# Swaps in a minibinder against a Pseudomonas DUF1652 protein

The target is a DUF1652 domain-containing protein from the Pseudomonas syringae group.

Target sequence: MYSKPDLQRVLETAFLPSRCECVIAGETFSVKLFNPESGDIELYVTGMPLSDLASSRSIAHLVLSLREQRDLMAKMELSMRRLA

Starting binder: MELSEETKRKLEELQQPQINVFLAFVQVVEEKDEDEEEAVDEAFEVYLKGRAEYLEQVEKLLQQQ

A model of the two together, with the target as the first chain:
Amino acid sequence: MYSKPDLQRVLETAFLPSRCECVIAGETFSVKLFNPESGDIELYVTGMPLSDLASSRSIAHLVLSLREQRDLMAKMELSMRRLA
Amino acid sequence: MELSEETKRKLEELQQPQINVFLAFVQVVEEKDEDEEEAVDEAFEVYLKGRAEYLEQVEKLLQQQ
Repeated sequence: MYSKPDLQRVLETAFLPSRCECVIAGETFSVKLFNPESGDIELYVTGMPLSDLASSRSIAHLVLSLREQRDLMAKMELSMRRLA
Repeated sequence: MELSEETKRKLEELQQPQINVFLAFVQVVEEKDEDEEEAVDEAFEVYLKGRAEYLEQVEKLLQQQ
């Protein structure tokens, strides 16, 4: 089991080139991803159970899920710009 | 304070190996069964080492600017 500070640090570099702010509060955590050039929020997810970070395998699955959500949000934003 | 264009380019170059080592870790996770968690943990430790080296290099680069 990794310490909470270690888990926070792991997540903060798992989304490069996006910047990541990770907060662990009690038994939940949040992740906020920022575009490195504009600083705009790319994704913000809260209330995730800390058990998602209990093992190396679960960490990998959590990060992949968040990357997929980030990519989906970017595609939706691009689609909205084309309609404007 | 805005970073120089050379510093931005070097930061981007430092990021790619870190991105790659995470992807390598993910590949181990996908290839190894739950009975093989030691291999997954070892790949994660490689990722953590790469992360530490990346952060050290970023700190050095920003001090040189």

Every structure and effect on binding here is a computed estimate, not a measurement.

## Step 1: F44→M

Is F44→M a good or bad idea for binding, relative to the reference (the best binder so far, here the starting one)?

A good idea: predicted affinity rises, and this becomes the reference. On the binder's second helix, M44 touches the same target residues as F44: Y2, V10, S56 and I59. The flexible methionine may let its neighbours settle differently. Binder F22 gains contact with target A14, and binder Y47 with target V10 and the T13 backbone, although binder R51 loses a hydrogen bond to T13.

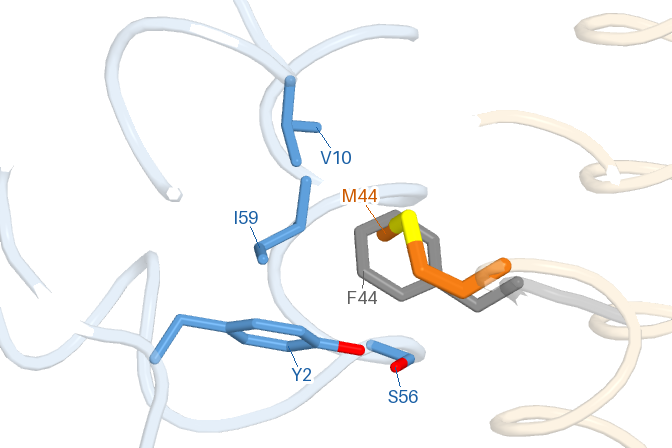
F44→M beside Y2, V10, S56 and I59, with the old side chain gray, the new one orange and target residues blue. Throughout, dashed lines are the polar contacts of just the one model drawn; the text counts only contacts that most of the models share.

## Step 2: F22→Q, E34→R and L48→Y

Were the binder to carry F22→Q, E34→R and L48→Y, how would it fare?

Likely far worse than the reference, which stays; no reliable bound structure emerges. In the binder's first helix, F22 lies against target A14, V63 and R67, while L48 in the second meets target V10. Glutamine gives up a hydrophobic ring, tyrosine adds bulk, and the loop swap puts a positive charge near target R57. Any of these could be responsible.

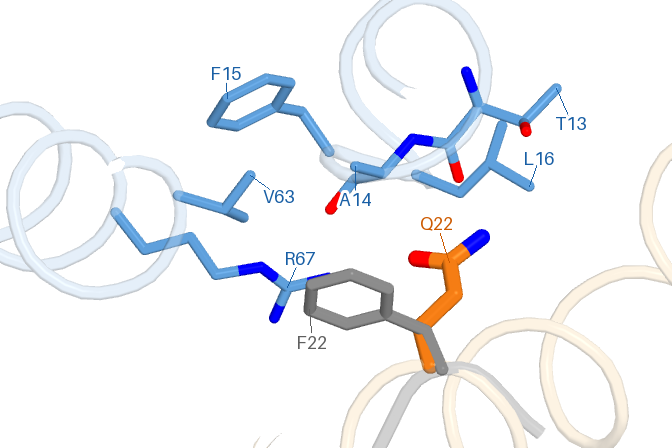
F22→Q laid onto the earlier pose, with target residues including A14, V63 and R67.

## Step 3: Q18→N

Should one expect Q18→N to boost binding?

No, expect a steep decline, so Q18 stays. This first-helix residue rests against target L16, and with asparagine the binder has no dependable placement. The shorter side chain may fall short of L16, and asparagine is also less comfortable in a helix.

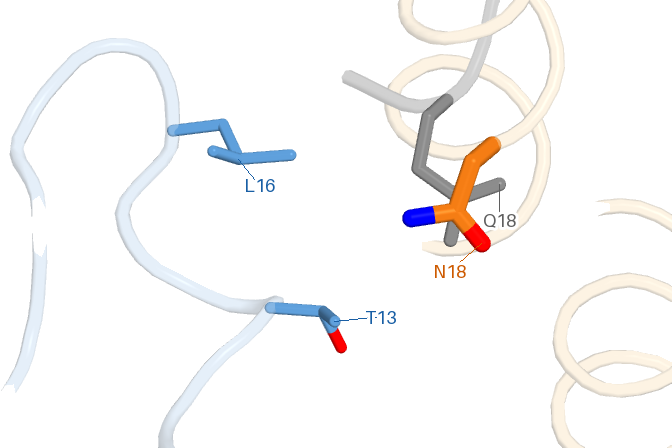
Q18→N near target T13 and L16.

## Step 4: K32→L

Imagine a binder that differs from the reference only by K32→L. How would its affinity compare?

Predicted affinity is lower, and the swap is dropped. Either residue at this loop position makes a backbone hydrogen bond to target R57. The variant even sheds a like-charge approach between binder E12 and target E37, so the contacts do not explain the decline.

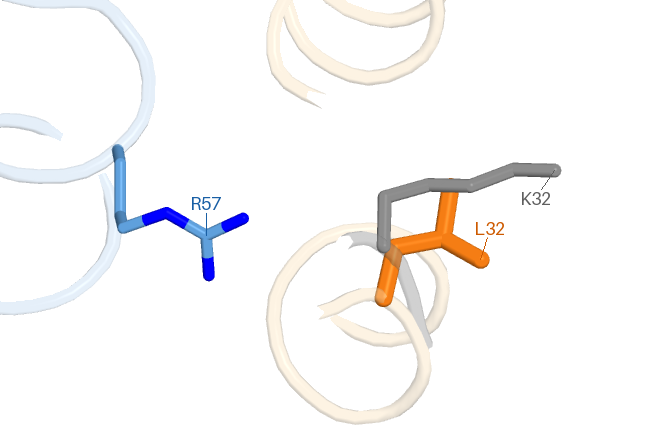
K32→L beside target R57.

## Step 5: F22→I, D41→E and L55→K

Does the version with F22→I, D41→E and L55→K improve on the reference?

No, predicted binding falls sharply, no convincing complex forms, and all three are discarded. Isoleucine is hydrophobic but may not span target A14, V63 and R67 as the ring does. Glutamate lengthens the side chain that hydrogen-bonds to target S56, and lysine adds charge where leucine grazes target T13. Their effects cannot be separated.

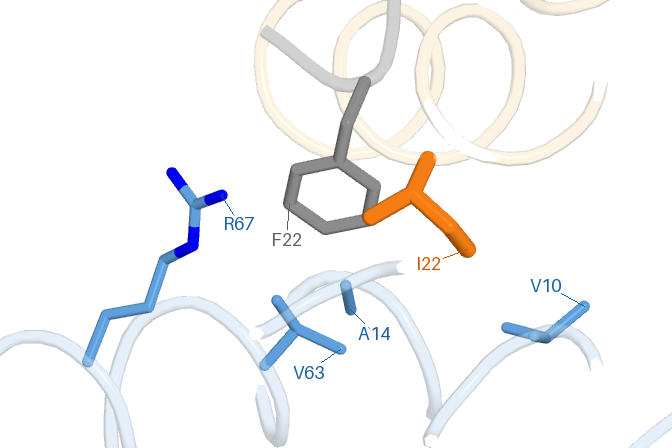
F22→I among target V10, A14, V63 and R67.

## Step 6: E37→D

Is E37→D a good idea or a bad one?

Neither, really. Predicted binding holds steady, and the reference keeps E37. Both acids form a salt bridge from the second helix to target R57, although binder V29 no longer leans on that arginine. Side-chain length seems to matter little while the charge pairing survives.

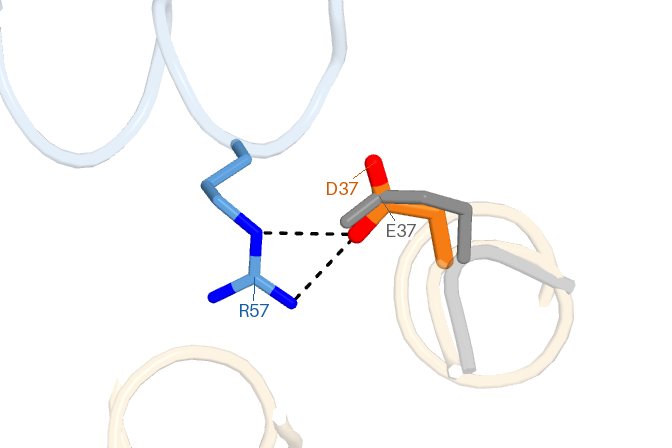
E37→D next to target R57.

## Step 7: Y47→H

How would a binder carrying Y47→H fare against the target?

Likely far worse than the reference, so it is set aside. On the second helix, Y47 contacts target V10 and hydrogen-bonds to T13 and the backbone of V10, T13 and A14. With histidine, the binder's position becomes uncertain. The smaller ring probably cannot reproduce those contacts, which this reference seems to rely on.

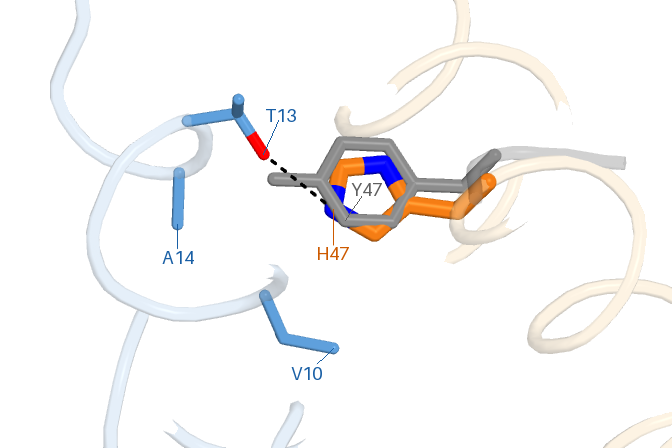
Y47→H with target V10, T13 and A14.

## Step 8: F22→Y, F25→Y and R51→K

Should F22→Y, F25→Y and R51→K together be expected to strengthen binding?

No, expect a large drop, with no trustworthy pose and no change of reference. Tyrosine adds hydroxyls where F22 meets target A14, V63 and R67 and where F25 covers target S56 and A60; burying these could be costly. Lysine keeps R51's charge but lacks its broad hydrogen-bonding group beside target R9 and E12. No single swap can be blamed.

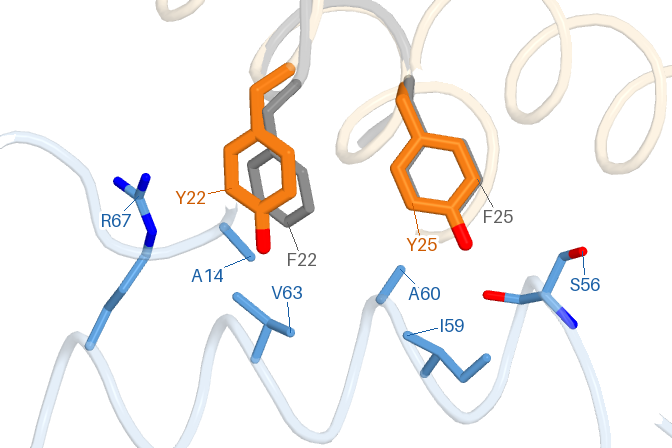
F22→Y and F25→Y laid onto the earlier pose, with target A14, S56, I59, A60, V63 and R67.

## Step 9: L48→D

If the only difference is L48→D, how does affinity compare?

It is predicted to be much lower, so L48 remains. Leucine sits against target V10, whereas the aspartate variant finds no credible way to bind. A charged group probably suits this hydrophobic neighbour poorly, and aspartate may also weaken the helix.

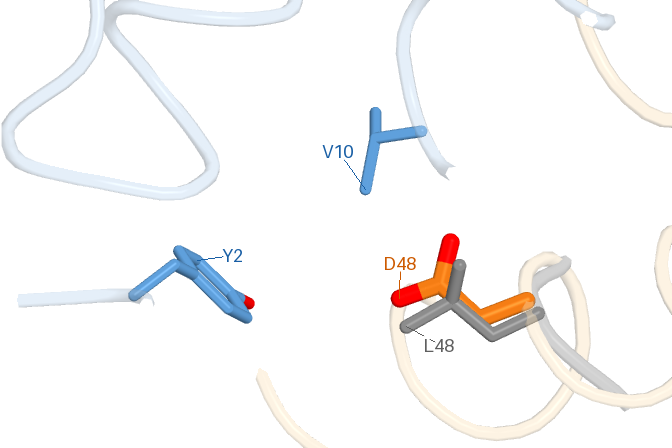
L48→D laid onto the earlier pose, near target Y2 and V10.

## Step 10: Y47→F

Compared with the reference, does Y47→F improve binding?

No, modelled binding declines, and tyrosine is kept. Phenylalanine still touches target V10 but loses the hydrogen bonds around target V10, T13 and A14, and binder Y54 loses contact with T13. The loss is milder than with histidine, suggesting that both ring and hydroxyl contribute in this reference.

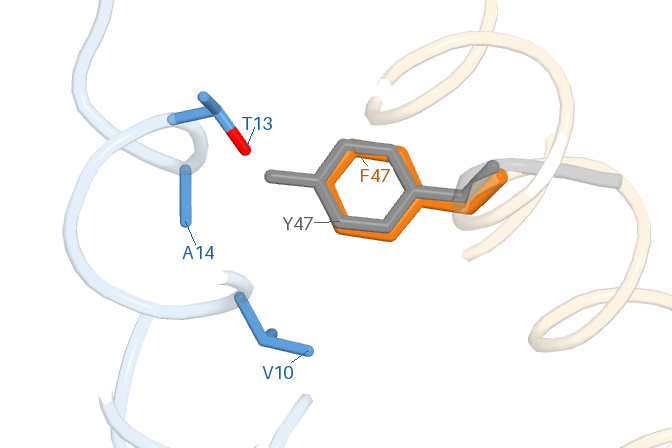
Y47→F beside target V10, T13 and A14.

## Step 11: R51→V

What about R51→V: good or bad for binding?

Good: predicted affinity rises greatly, and this is the new reference. On the second helix, R51 makes a salt bridge with target E12, touches T13 and hydrogen-bonds to the R9 backbone, but also puts its positive charge close to R9's. Valine simply rests against R9.

Removing that repulsion and bulk may let the helices seat better. Binder L48 now reaches target Y2, binder L55 reaches target R9, and binder F22 trades target A14 for L64. Binder Y47 loses hydrogen bonds to the target backbone, apparently an affordable price.

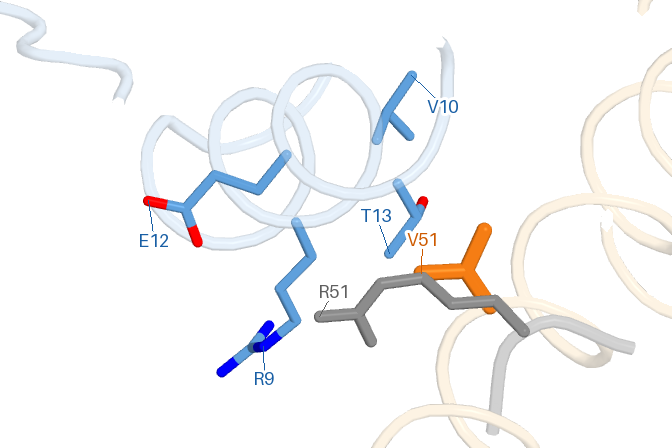
R51→V among target R9, V10, E12 and T13.

## Step 12: Q15→E, I19→T and Y47→H

Were the binder to carry Q15→E, I19→T and Y47→H, how would it do?

Likely on par with the reference, which is retained. On the first helix, position 15 shifts from target L16 to P17, and T19 only brushes target L16, which isoleucine presses against, and R67. H47 hardly reaches target V10. Histidine may be tolerated now because, with V51 present, Y47 no longer makes its hydrogen bonds, though the other swaps could be compensating.

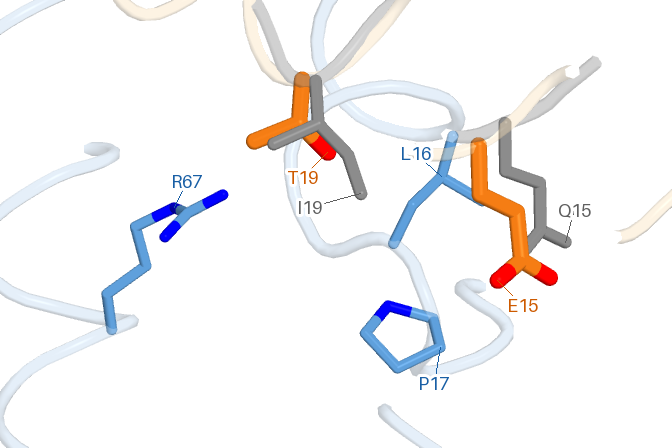
Q15→E and I19→T near target L16, P17 and R67.

## Step 13: M44→F

Should one expect a boost from M44→F?

No, expect no change, and M44 stays for now. Both side chains contact target Y2, V10, S56 and I59. Methionine's earlier advantage seems to depend on its surroundings, since with V51 in the binder either hydrophobic residue serves.

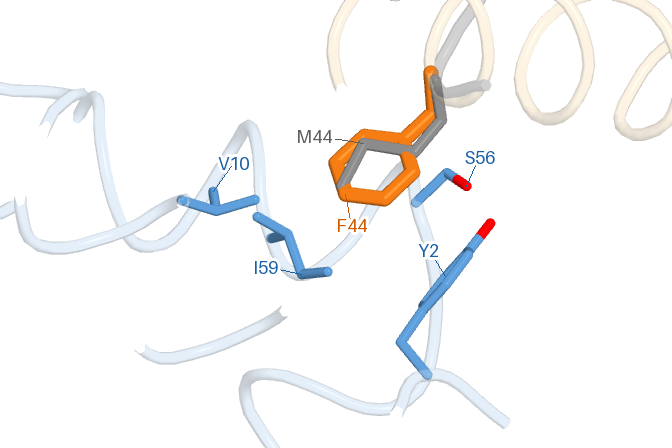
M44→F among target Y2, V10, S56 and I59.

## Step 14: E34→D

Imagine changing only E34→D. How would affinity compare with the reference?

Predicted affinity is roughly unchanged, and the swap is not adopted. In the binder's loop, E34 scarcely contacts target R57, while D34 forms a salt bridge with it. Binder E37 already pairs with that arginine, so another acid may add little.

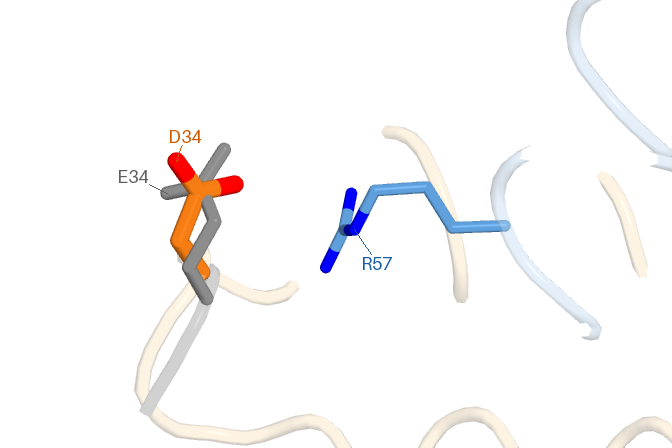
E34→D near target R57.

## Step 15: K32→W

Does the K32→W version bind better than the reference?

No, predicted binding drops steeply, and K32 is retained. The backbone hydrogen bond to target R57 survives, so again the contacts offer no explanation. Since leucine also does worse, this loop position may prefer a polar, charged side chain to a hydrophobic one.

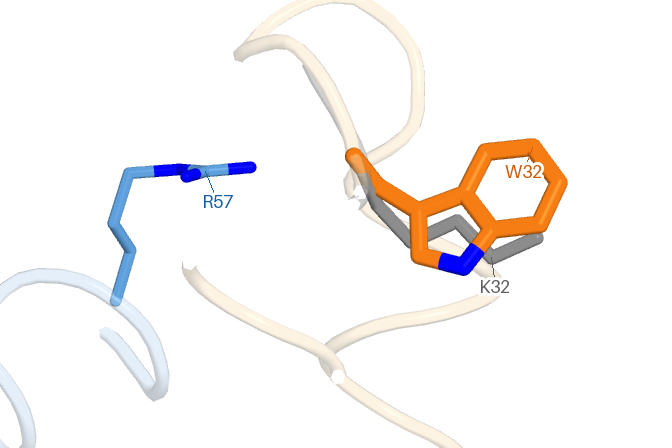
K32→W beside target R57.

## Step 16: V51→N

Is V51→N a good move or a bad one?

A bad one: predicted binding falls a long way, so V51 stays. Asparagine leaves target R9 to touch and hydrogen-bond with T13. Binder Y47 regains hydrogen bonds but loses its packing against target V10, and binder F22 loses target L64. As with arginine, a polar residue here seems to favor hydrogen bonding at the expense of a better nonpolar fit.

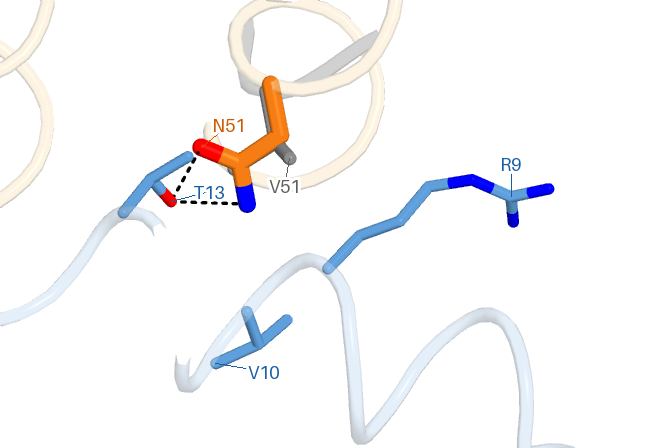
V51→N with target R9, V10 and T13.

## Step 17: V40→M

How would the binder fare with V40→M?

Likely far worse than the reference, so valine remains. From the second helix, V40 fits against target S56 and R57; methionine keeps only R57. Target R57 loses its salt bridge to binder E37 and its hydrogen bond to the V29 backbone, and binder F22 loses target L64. The longer side chain probably disrupts this corner, outweighing new contacts with target Y2, V10 and T13.

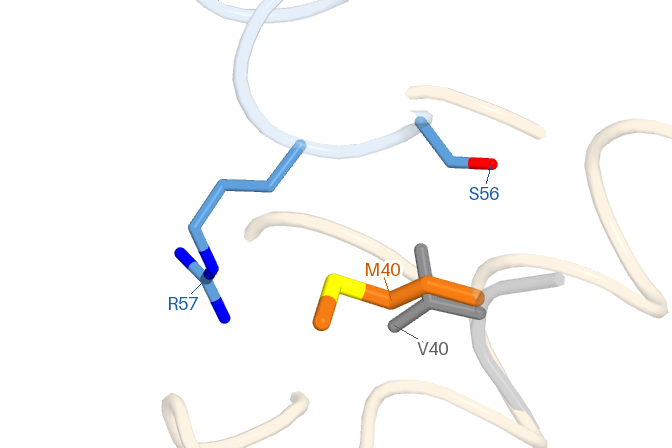
V40→M against target S56 and R57.

## Step 18: Q15→E, M44→F and A52→N

Should one expect Q15→E, M44→F and A52→N to boost binding?

Yes, a boost is likely, and all three are kept. E15 still rests on target L16, and F44 keeps target Y2, V10, S56 and I59. N52 grazes target R9, where alanine has no consistent contact, while binder L48 loses target Y2. These small shifts do not explain the gain. M44→F is neutral alone, and neither other swap is isolated, so the credit belongs to the combination.

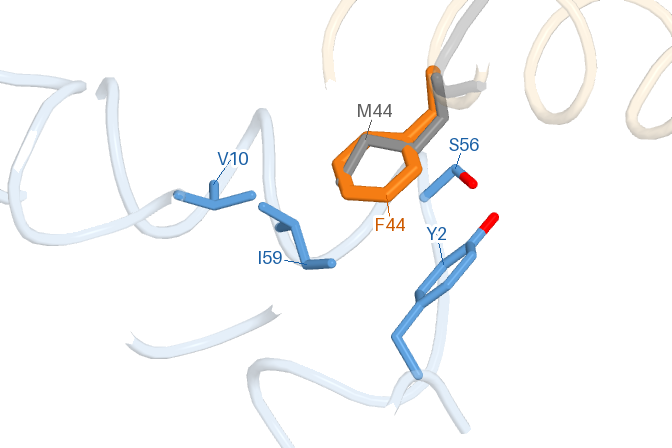
M44→F with target Y2, V10, S56 and I59.

## The resulting binder

The best design comes from step 18. It differs from the start by Q15→E, R51→V and A52→N, and is predicted to bind far better, with a confidently modelled interface.

Final binder: MELSEETKRKLEELEQPQINVFLAFVQVVEEKDEDEEEAVDEAFEVYLKGVNEYLEQVEKLLQQQ

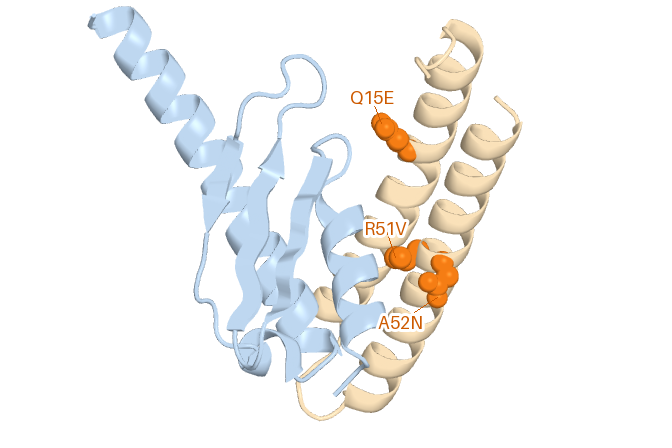
The final complex, with the target pale blue, the binder pale orange and side chains that differ from the start as orange spheres.

## What this target wants

The predictions favor a largely hydrophobic face across both binder helices. On the first, F22, F25 and V26 cover target S56, A60, V63, L64 and R67, though the phenylalanines are only ever changed alongside other swaps. Positions 15, 18 and 19 gather at target L16, with glutamine preferred over asparagine at 18.

On the second helix, the predictions favor phenylalanine or methionine at 44, leucine over aspartate at 48, and a small nonpolar residue such as valine at 51, beside target R9. Tyrosine is the safest choice at 47, although its importance appears to depend on position 51.

Around target R57, they favor compact V40, either acid at 37, and a preserved backbone at 29, 32 and 33 for hydrogen bonding, with D41 bonding to nearby target S56.

The predicted liabilities are arginine or asparagine at 51, a negative charge at 48, extra length at 40 and hydrophobic replacements for K32. An added hydrogen bond or salt bridge does not by itself raise predicted affinity here.